# Side-chain changes in a nanobody against dihydrodipicolinate reductase

The target is dihydrodipicolinate reductase from Rhodobacterales: MSRLFKTLSLSAAVFGLLATSALAEGFQRVEDEANFVKLVKDRDLKRFGIRLQVSDSGQIVGRAFGQDVTGKWDWQNGFFCRDLYLSGKALDPDNCQLVEVRGNTVRFTSDMGRGDSAALRIE

The starting nanobody, numbered sequentially along its chain, is: QLQLVESGGGLVQAGGSLRLSCTASGSAKLMGWFRQGPGKEREFVASIRVGSGSTYYVDSVKGRFTISRDNAKNTLYLQMNSLKSEDTAVYYCAASDARSILAIDHWGKGTRVTVSS

Predicted structure:
């Protein structure tokens, strides 16, 4: 009966193809450096006014509001730890970020997940 | 938490001048102006880094527009001179605090600028 199946498919976090609705937020933590690199290598991370590249060599380069962004990163104990510079001036040095992914969206949350978040599209 | 309120938009003749203001209710590290013309996507116009005062302009407005900031009043300005019809747009104030990877977290509601020939 298609209506009963539609109702079960729409109203409940049913196992199988519908299990994703039970994970309502949809973001998954990226715990492994190799998986992080696969996610971002050779791709742009974008948001309005912002374009960044995160290399597998530990570099961050890009632009924010037309200003140059540079930085360095390393992976420490499941966190993305980085220094950022905007037009050559340090911004928020040595901050470790929780990294999560949902489809083509990566989310960074400062202070090992306790701080503010920013989401960027992977393109 | 950070709120941005623009003002100063209006109707102006080509060749004229207009000054936009944006008052912020909190602190930011990077502030700027974006604009959206009729039927176009929102585009970057100018930015200023709060601490150093470093500025950047899109090429189409260099020499005509000046971005500045009054630290005491927490107010961002855009002085627009030698206005052209293509400058007609809704102008948005934007800010980022860079605590995460630099994201635009805050936008004003916009102020409309119409340049008539």
């Amino acid at each position: 009966m298609s209506r009963l199946f539609k109702t079960l498919s729409l109203s409940a976090a049913v196992f199988g193809l519908l299990a994703t609705s039970a994970l309502a937020e949809g973001f998954q933590r990226v715990e492994d450096e190799a998986n992080f690199v696969k996610l971002v290598k050779d791709r742009d991370l974008k948001r309005f006014g912002i374009r960044l590249q995160v290399s597998d060599s530990g570099q961050i380069v890009g632009r924010a509001f037309g200003q140059d962004v540079t930085g360095k990163w390393d992976w420490q104990n499941g966190f993305f730890c980085r220094d950022l510079y905007l037009s050559g001036k340090a911004l928020d040095p040595d901050n470790c970020q929780l990294v999560e992914v949902r489809g083509n969206t990566v989310r960074f949350t400062s202070d090992m997940g306790r701080g503010d978040s920013a989401a960027l599209r992977i393109e | 938490q950070l709120q941005l309120v623009e003002s100063g938009g209006g109707l102006v003749q080509a060749g004229g001048s207009l000054r936009l203001s944006c008052t912020a209710s909190g602190s930011a590290k990077l502030m700027g102006w974006f604009r959206q013309g009729p039927g176009k996507e929102r585009e970057f116009v100018a930015s200023i880094r709060v601490g150093s005062g470093s500025t950047y302009y899109v090429d189409s407005v260099k020499g005509r527009f000046t971005i500045s900031r009054d630290n005491a009043k927490n107010t961002l300005y855009l002085q627009m001179n030698s206005l052209k019809s293509e400058d007609t747009a809704v102008y948005y104030c934007a800010a980022s605090d860079a605590r995460s990877i630099l994201a635009i977290d805050h936008w004003g509601k916009g102020t409309r600028v119409t340049v008539s020939s």

All structures and outcomes described here are computed predictions, and none has been measured experimentally.

## The Phe65 patch and its polar rim

Predicted engagement of the target intensifies with the S96L variant. Binder Ser96 has no stable partner, whereas Leu96 rests against target Ile50 and Phe65. Covering these nonpolar side chains probably outweighs the contacts lost by binder Ile101 and Leu102. This variant becomes the running best.

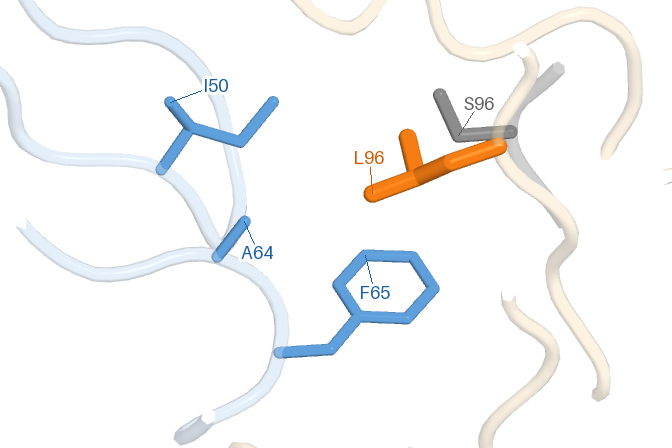
S96L beside target Ile50, Ala64 and Phe65, with the old side chain gray, the new one orange and target residues blue. Throughout, dashed lines are the polar contacts of just the one model drawn; the text follows the consensus of the predictions, so the two can differ.

For A103G, modelled binding holds steady. Binder Ala103 only grazes target Arg47, Ser117 and Ala118, while glycine forms a backbone hydrogen bond to that arginine. Bonds elsewhere are both gained and lost, perhaps cancelling out, and the change is not kept.

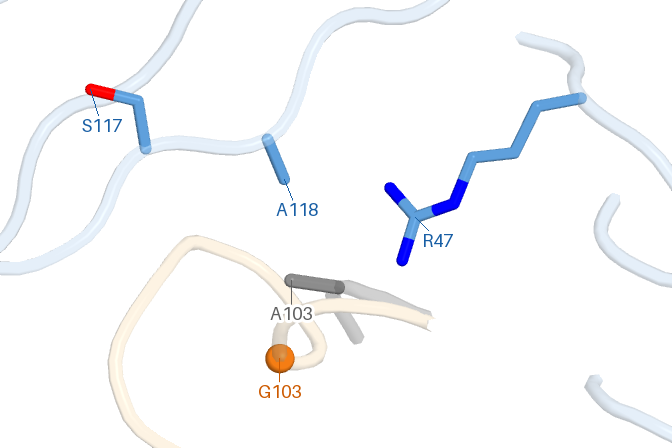
A103G beside target Arg47, Ser117 and Ala118.

Following I104R, the nanobody is expected to bind about as strongly as before. Arginine replaces a loosely placed isoleucine and forms a salt bridge with target Asp116, but binder Ala98 loses its hold on target Arg82 and Leu91. The exchange appears even, and the running best stands.

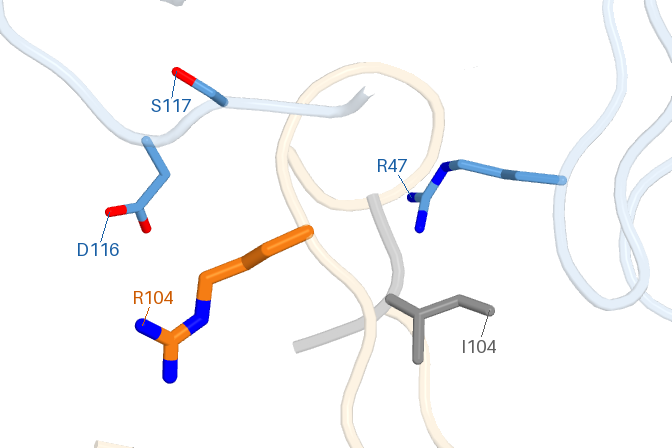
I104R near target Arg47, Asp116 and Ser117, with the old binder overlaid on the new pose.

## The surface from Gln67 to Leu91

Computed engagement wanes with Y56R. Binder Tyr56 lies against target Gly66 and hydrogen-bonds to Arg63. Arginine reaches target Gly66 and Gln67 but gives up that bond, and its positive charge may be unwelcome near Arg63. Tyrosine is retained.

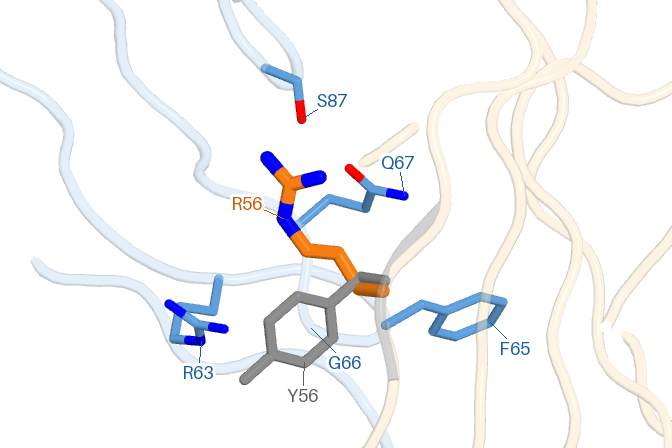
Y56R among target Arg63, Phe65, Gly66 and Gln67.

For S47F with R99H, predicted binding deteriorates. Binder Ser47 hydrogen-bonds to target Gln67 and the Phe65 backbone. Phenylalanine lacks the necessary hydroxyl and instead meets target Leu86 and Leu91 in a shifted pose. Meanwhile, binder His99 loses the arginine's salt bridge to target Asp111 and backbone bond to Gln97. Either change could be responsible, and both are dropped.

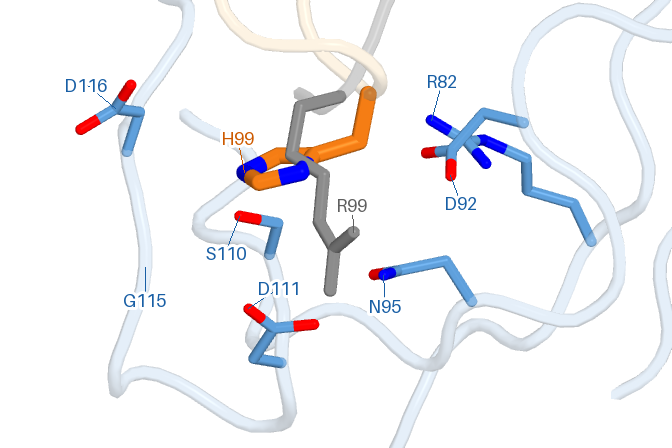
R99H near target Arg82, Asp92, Ser110 and Asp111.

Following R49V, A98V and A103G, the nanobody is predicted to bind more strongly. Binder Val49 sits against target Gln67, replacing the arginine's contacts with Leu86 and Lys89. Binder Val98 preserves a backbone bond to target Arg82 and presumably offers Leu91 more nonpolar surface, while the new glycine makes only faint contact. A103G is neutral alone, which suggests the valines matter, though neither is isolated. All three changes enter the running best.

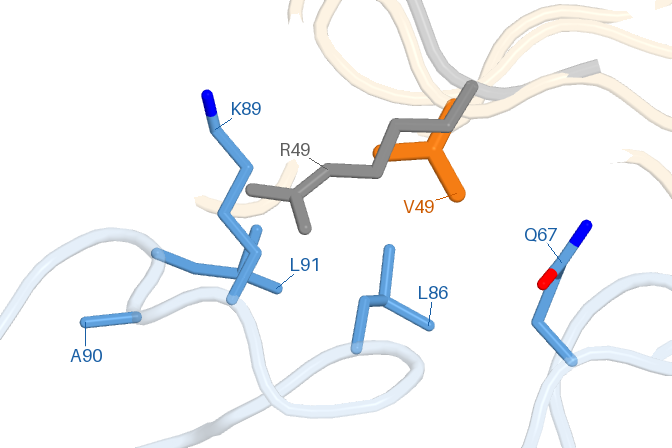
R49V beside target Gln67, Leu86 and Lys89.

Modelled engagement wanes sharply with L30W, V98I and S100Q. Binder Trp30 keeps target Phe65 and Leu86 but loses Ala64. Binder Ile98 still meets target Leu91 without the backbone bond to Arg82, and binder Gln100 extends to target Asp116. Three enlarged side chains may together crowd the interface, and none is carried forward.

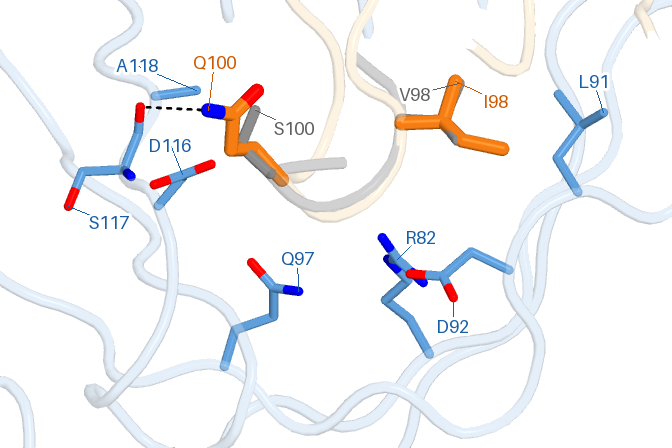
S100Q and V98I among target Arg82, Leu91, Asp116, Ser117 and Ala118.

For L30S with R99G, computed binding deteriorates markedly. Serine merely brushes target Phe65 and Leu86, which binder Leu30 covers along with target Ala64. Glycine removes the salt bridge that binder Arg99 now makes with target Asp116. Both losses plausibly contribute, and the variant is set aside.

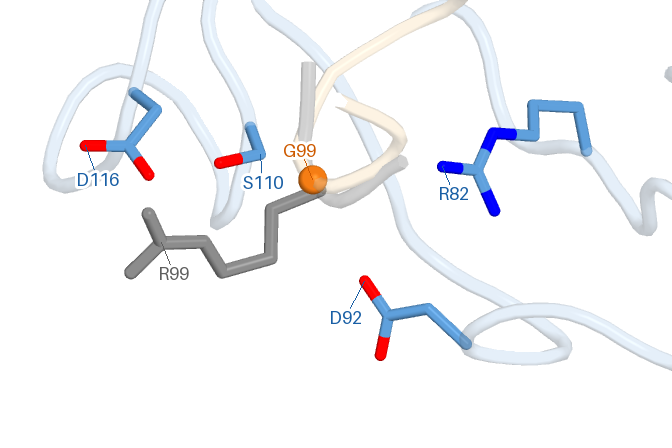
R99G near target Arg82, Asp92, Ser110 and Asp116.

Following V49K, S52T and I104V, the nanobody is expected to bind more weakly. Binder Lys49 adds a hydrogen bond to the target Leu86 backbone, the new threonine loosens contact with target Lys89, and binder Val104 settles against target Asp116 and Ser117. Elsewhere, binder Ser54 loses its backbone bond to target Gln67, and binder Arg42 leaves target Phe48. These losses may outweigh the gains, and the running best is unchanged.

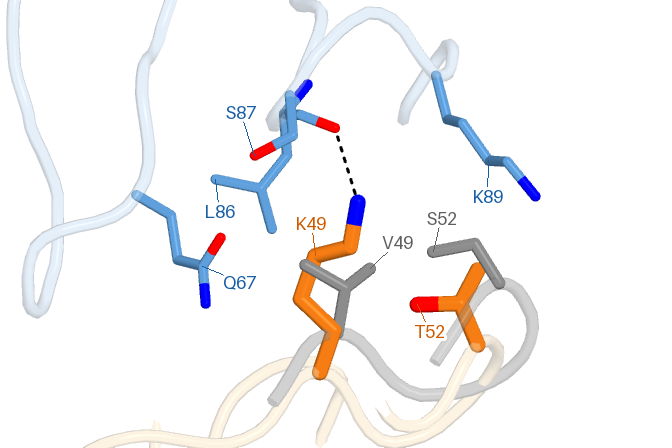
V49K and S52T beside target Gln67, Leu86, Ser87 and Lys89.

## Between Phe48, Phe65 and Asp116

Predicted engagement persists essentially unchanged with R99Q and D105I. Binder Gln99 forfeits the salt bridge to target Asp116, while binder Ile105 meets target Phe48 and Ile50, where aspartate has no lasting contact. Nonpolar packing may compensate for the missing charge pair. Neither change is adopted.

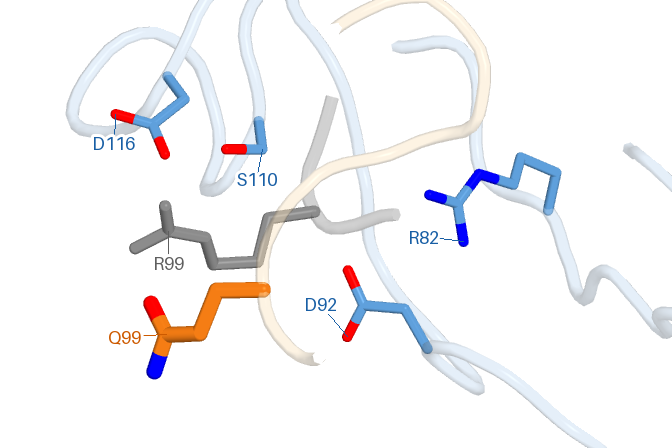
R99Q near target Arg82, Asp92, Ser110 and Asp116.

For S47T, modelled binding deteriorates. Threonine keeps the serine's hydrogen bonds to target Phe65 and Gln67, so its own contacts do not explain the result. The extra methyl group may disturb nearby packing, since binder Leu30 loses target Ala64 and binder Ala94 loses target Phe65. Serine stays.

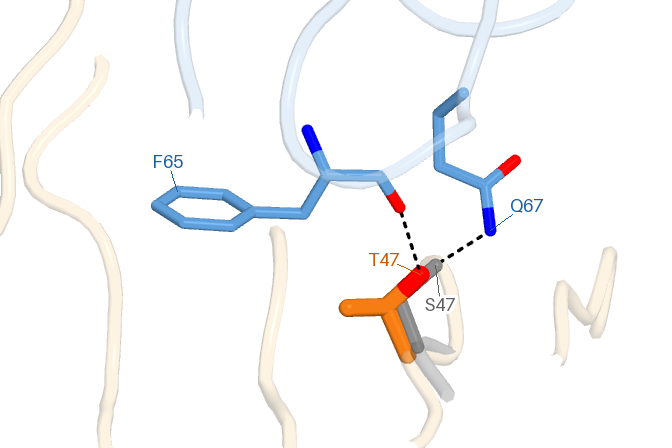
S47T beside target Phe65 and Gln67.

Following L30R, S54R and L102R, the nanobody is predicted to bind far more weakly. Binder Arg30 trades hydrophobic packing for a hydrogen bond to target Gln67, while binder Arg54 loses the serine's bonds to that residue. Binder Arg102 leaves target Leu52 for a salt bridge with Asp116. The pose shifts, possibly because charged groups suit the leucines' nonpolar sites poorly, and the variant is discarded.

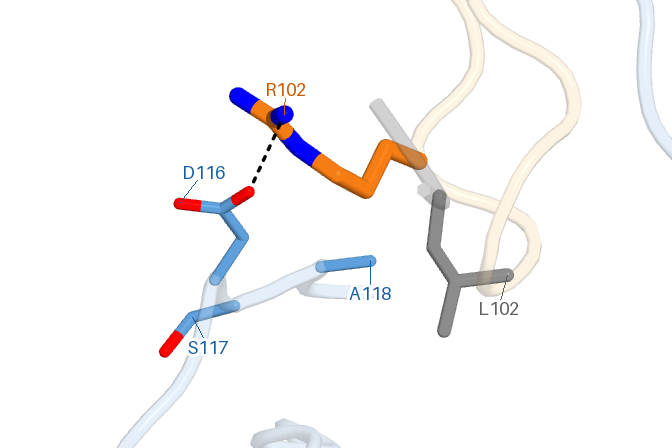
L102R near target Asp116, Ser117 and Ala118, with the old binder overlaid on the new pose.

Computed engagement intensifies with A94I and I104R. Binder Ala94 touches only target Phe65, whereas isoleucine spans both Phe48 and Phe65. Binder Arg104 remains peripheral, here without a salt bridge, and binder Ser100 gains contacts with target Gln97 and Phe108. Because I104R alone is neutral in an earlier background, better filling by the isoleucine is the likelier explanation, although a joint effect is possible. Both changes join the running best.

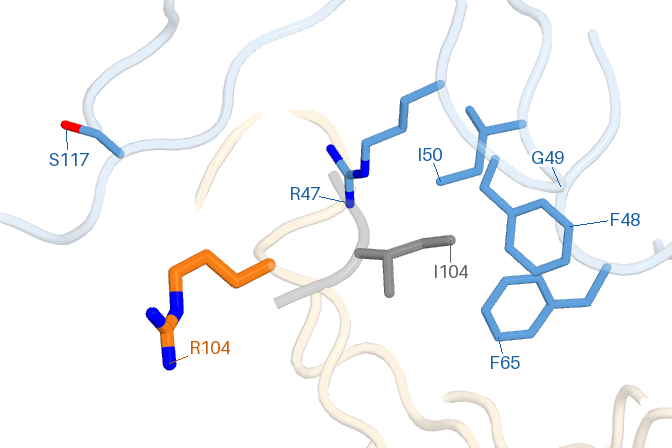
I104R near target Arg47, Phe48, Ile50 and Ser117.

For I94Y, predicted binding deteriorates. Tyrosine keeps target Phe65 but loses Phe48, and binder Leu96 also parts from target Phe65. The rigid ring seems to fit this space less well than a branched aliphatic chain, so isoleucine remains.

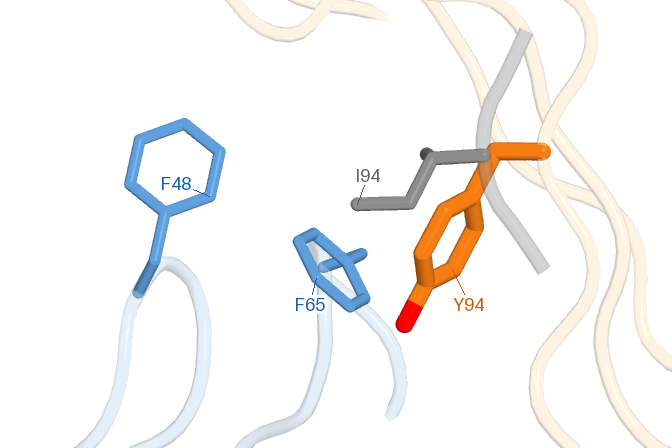
I94Y beside target Phe48 and Phe65.

## The strands around Arg82 and Phe108

Following R99F, the nanobody is expected to bind much more weakly. In the running best, binder Arg99 lightly skirts a polar patch including target Asp92, Asp111 and Asp116. Phenylalanine only grazes target Arg82 and Asp92, and binder Ser100 loses its backbone bonds to target Arg82 and Gln97. A nonpolar ring in these charged surroundings may unsettle the binder loop, and the change is rejected.

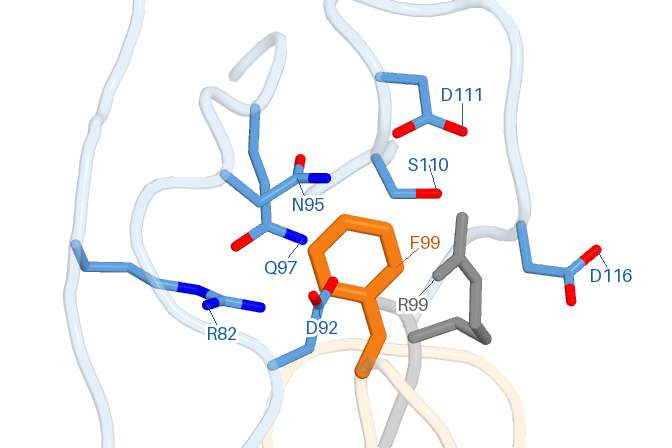
R99F among target Arg82, Asp92, Gln97, Asp111 and Asp116.

Modelled engagement wanes steeply with S52Y, I101S and G103R. Binder Tyr52 gains firmer contact with target Lys89, but binder Ser101 gives up the isoleucine's packing against target Leu52, Phe80 and Phe108 and its backbone bond to Gln97. Binder Arg103 loses the glycine's backbone bond to target Arg47. Vacating the hydrophobic site is a plausible cause, though the changes are not separated. None is kept.

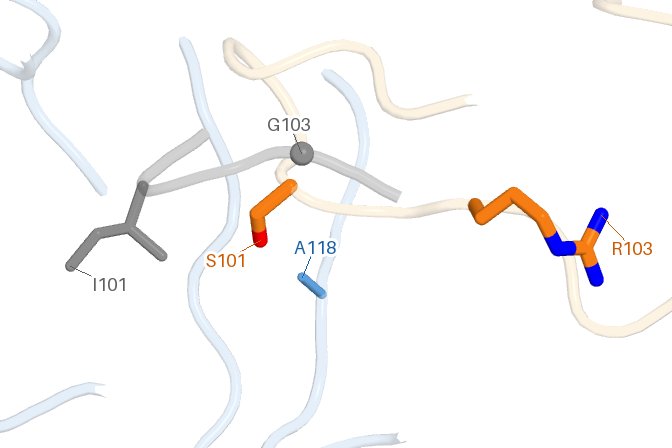
I101S and G103R near target Ala118, with the old binder overlaid on the new pose.

## The interface as a whole

The best design overall carries R49V, A94I, S96L, A98V, A103G and I104R. It ranks far above the start, and its interface is predicted with confidence.

Its sequence is: QLQLVESGGGLVQAGGSLRLSCTASGSAKLMGWFRQGPGKEREFVASIVVGSGSTYYVDSVKGRFTISRDNAKNTLYLQMNSLKSEDTAVYYCIALDVRSILGRDHWGKGTRVTVSS

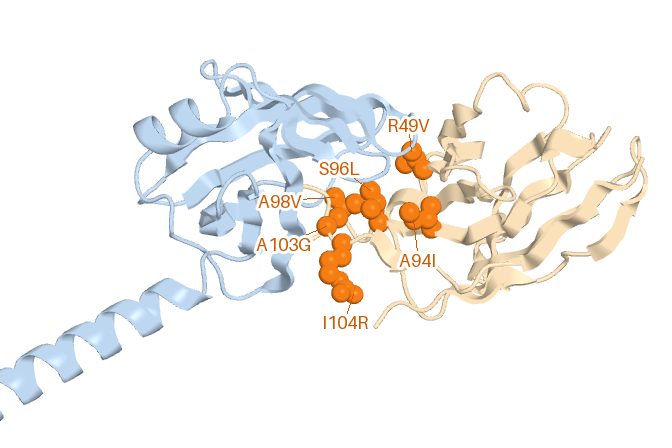
The final complex, with the target pale blue, the binder pale orange and side chains that differ from the start as orange spheres.

The predictions favor a binder that covers the target's nonpolar surface with medium-sized aliphatic side chains. Binder Ile94 and Leu96 together cover target Phe48, Ile50 and Phe65, and single changes support both choices. Binder Leu30 lies against target Phe65 and Leu86, binder Val49 and Val98 meet the target's Leu86 and Leu91 respectively, and binder Ile101 and Leu102 gather around target Leu52. Support for these positions comes from combined changes.

Around this core, the predictions favor polar or small binder residues that preserve hydrogen bonds: Ser47 and Ser54 at target Gln67, Ser100 at target Arg82 and Gln97, and Gly103 at target Arg47. Tyrosine is preferred to arginine at binder position 56, and position 99 suits arginine, with glutamine tolerated alongside D105I.

The models disfavor even slight extra bulk at binder position 47, tyrosine at 94 and phenylalanine at 99, as well as variants that make the core's aliphatic residues polar or charged. A new salt bridge to target Asp116 is not by itself enough to improve predicted binding.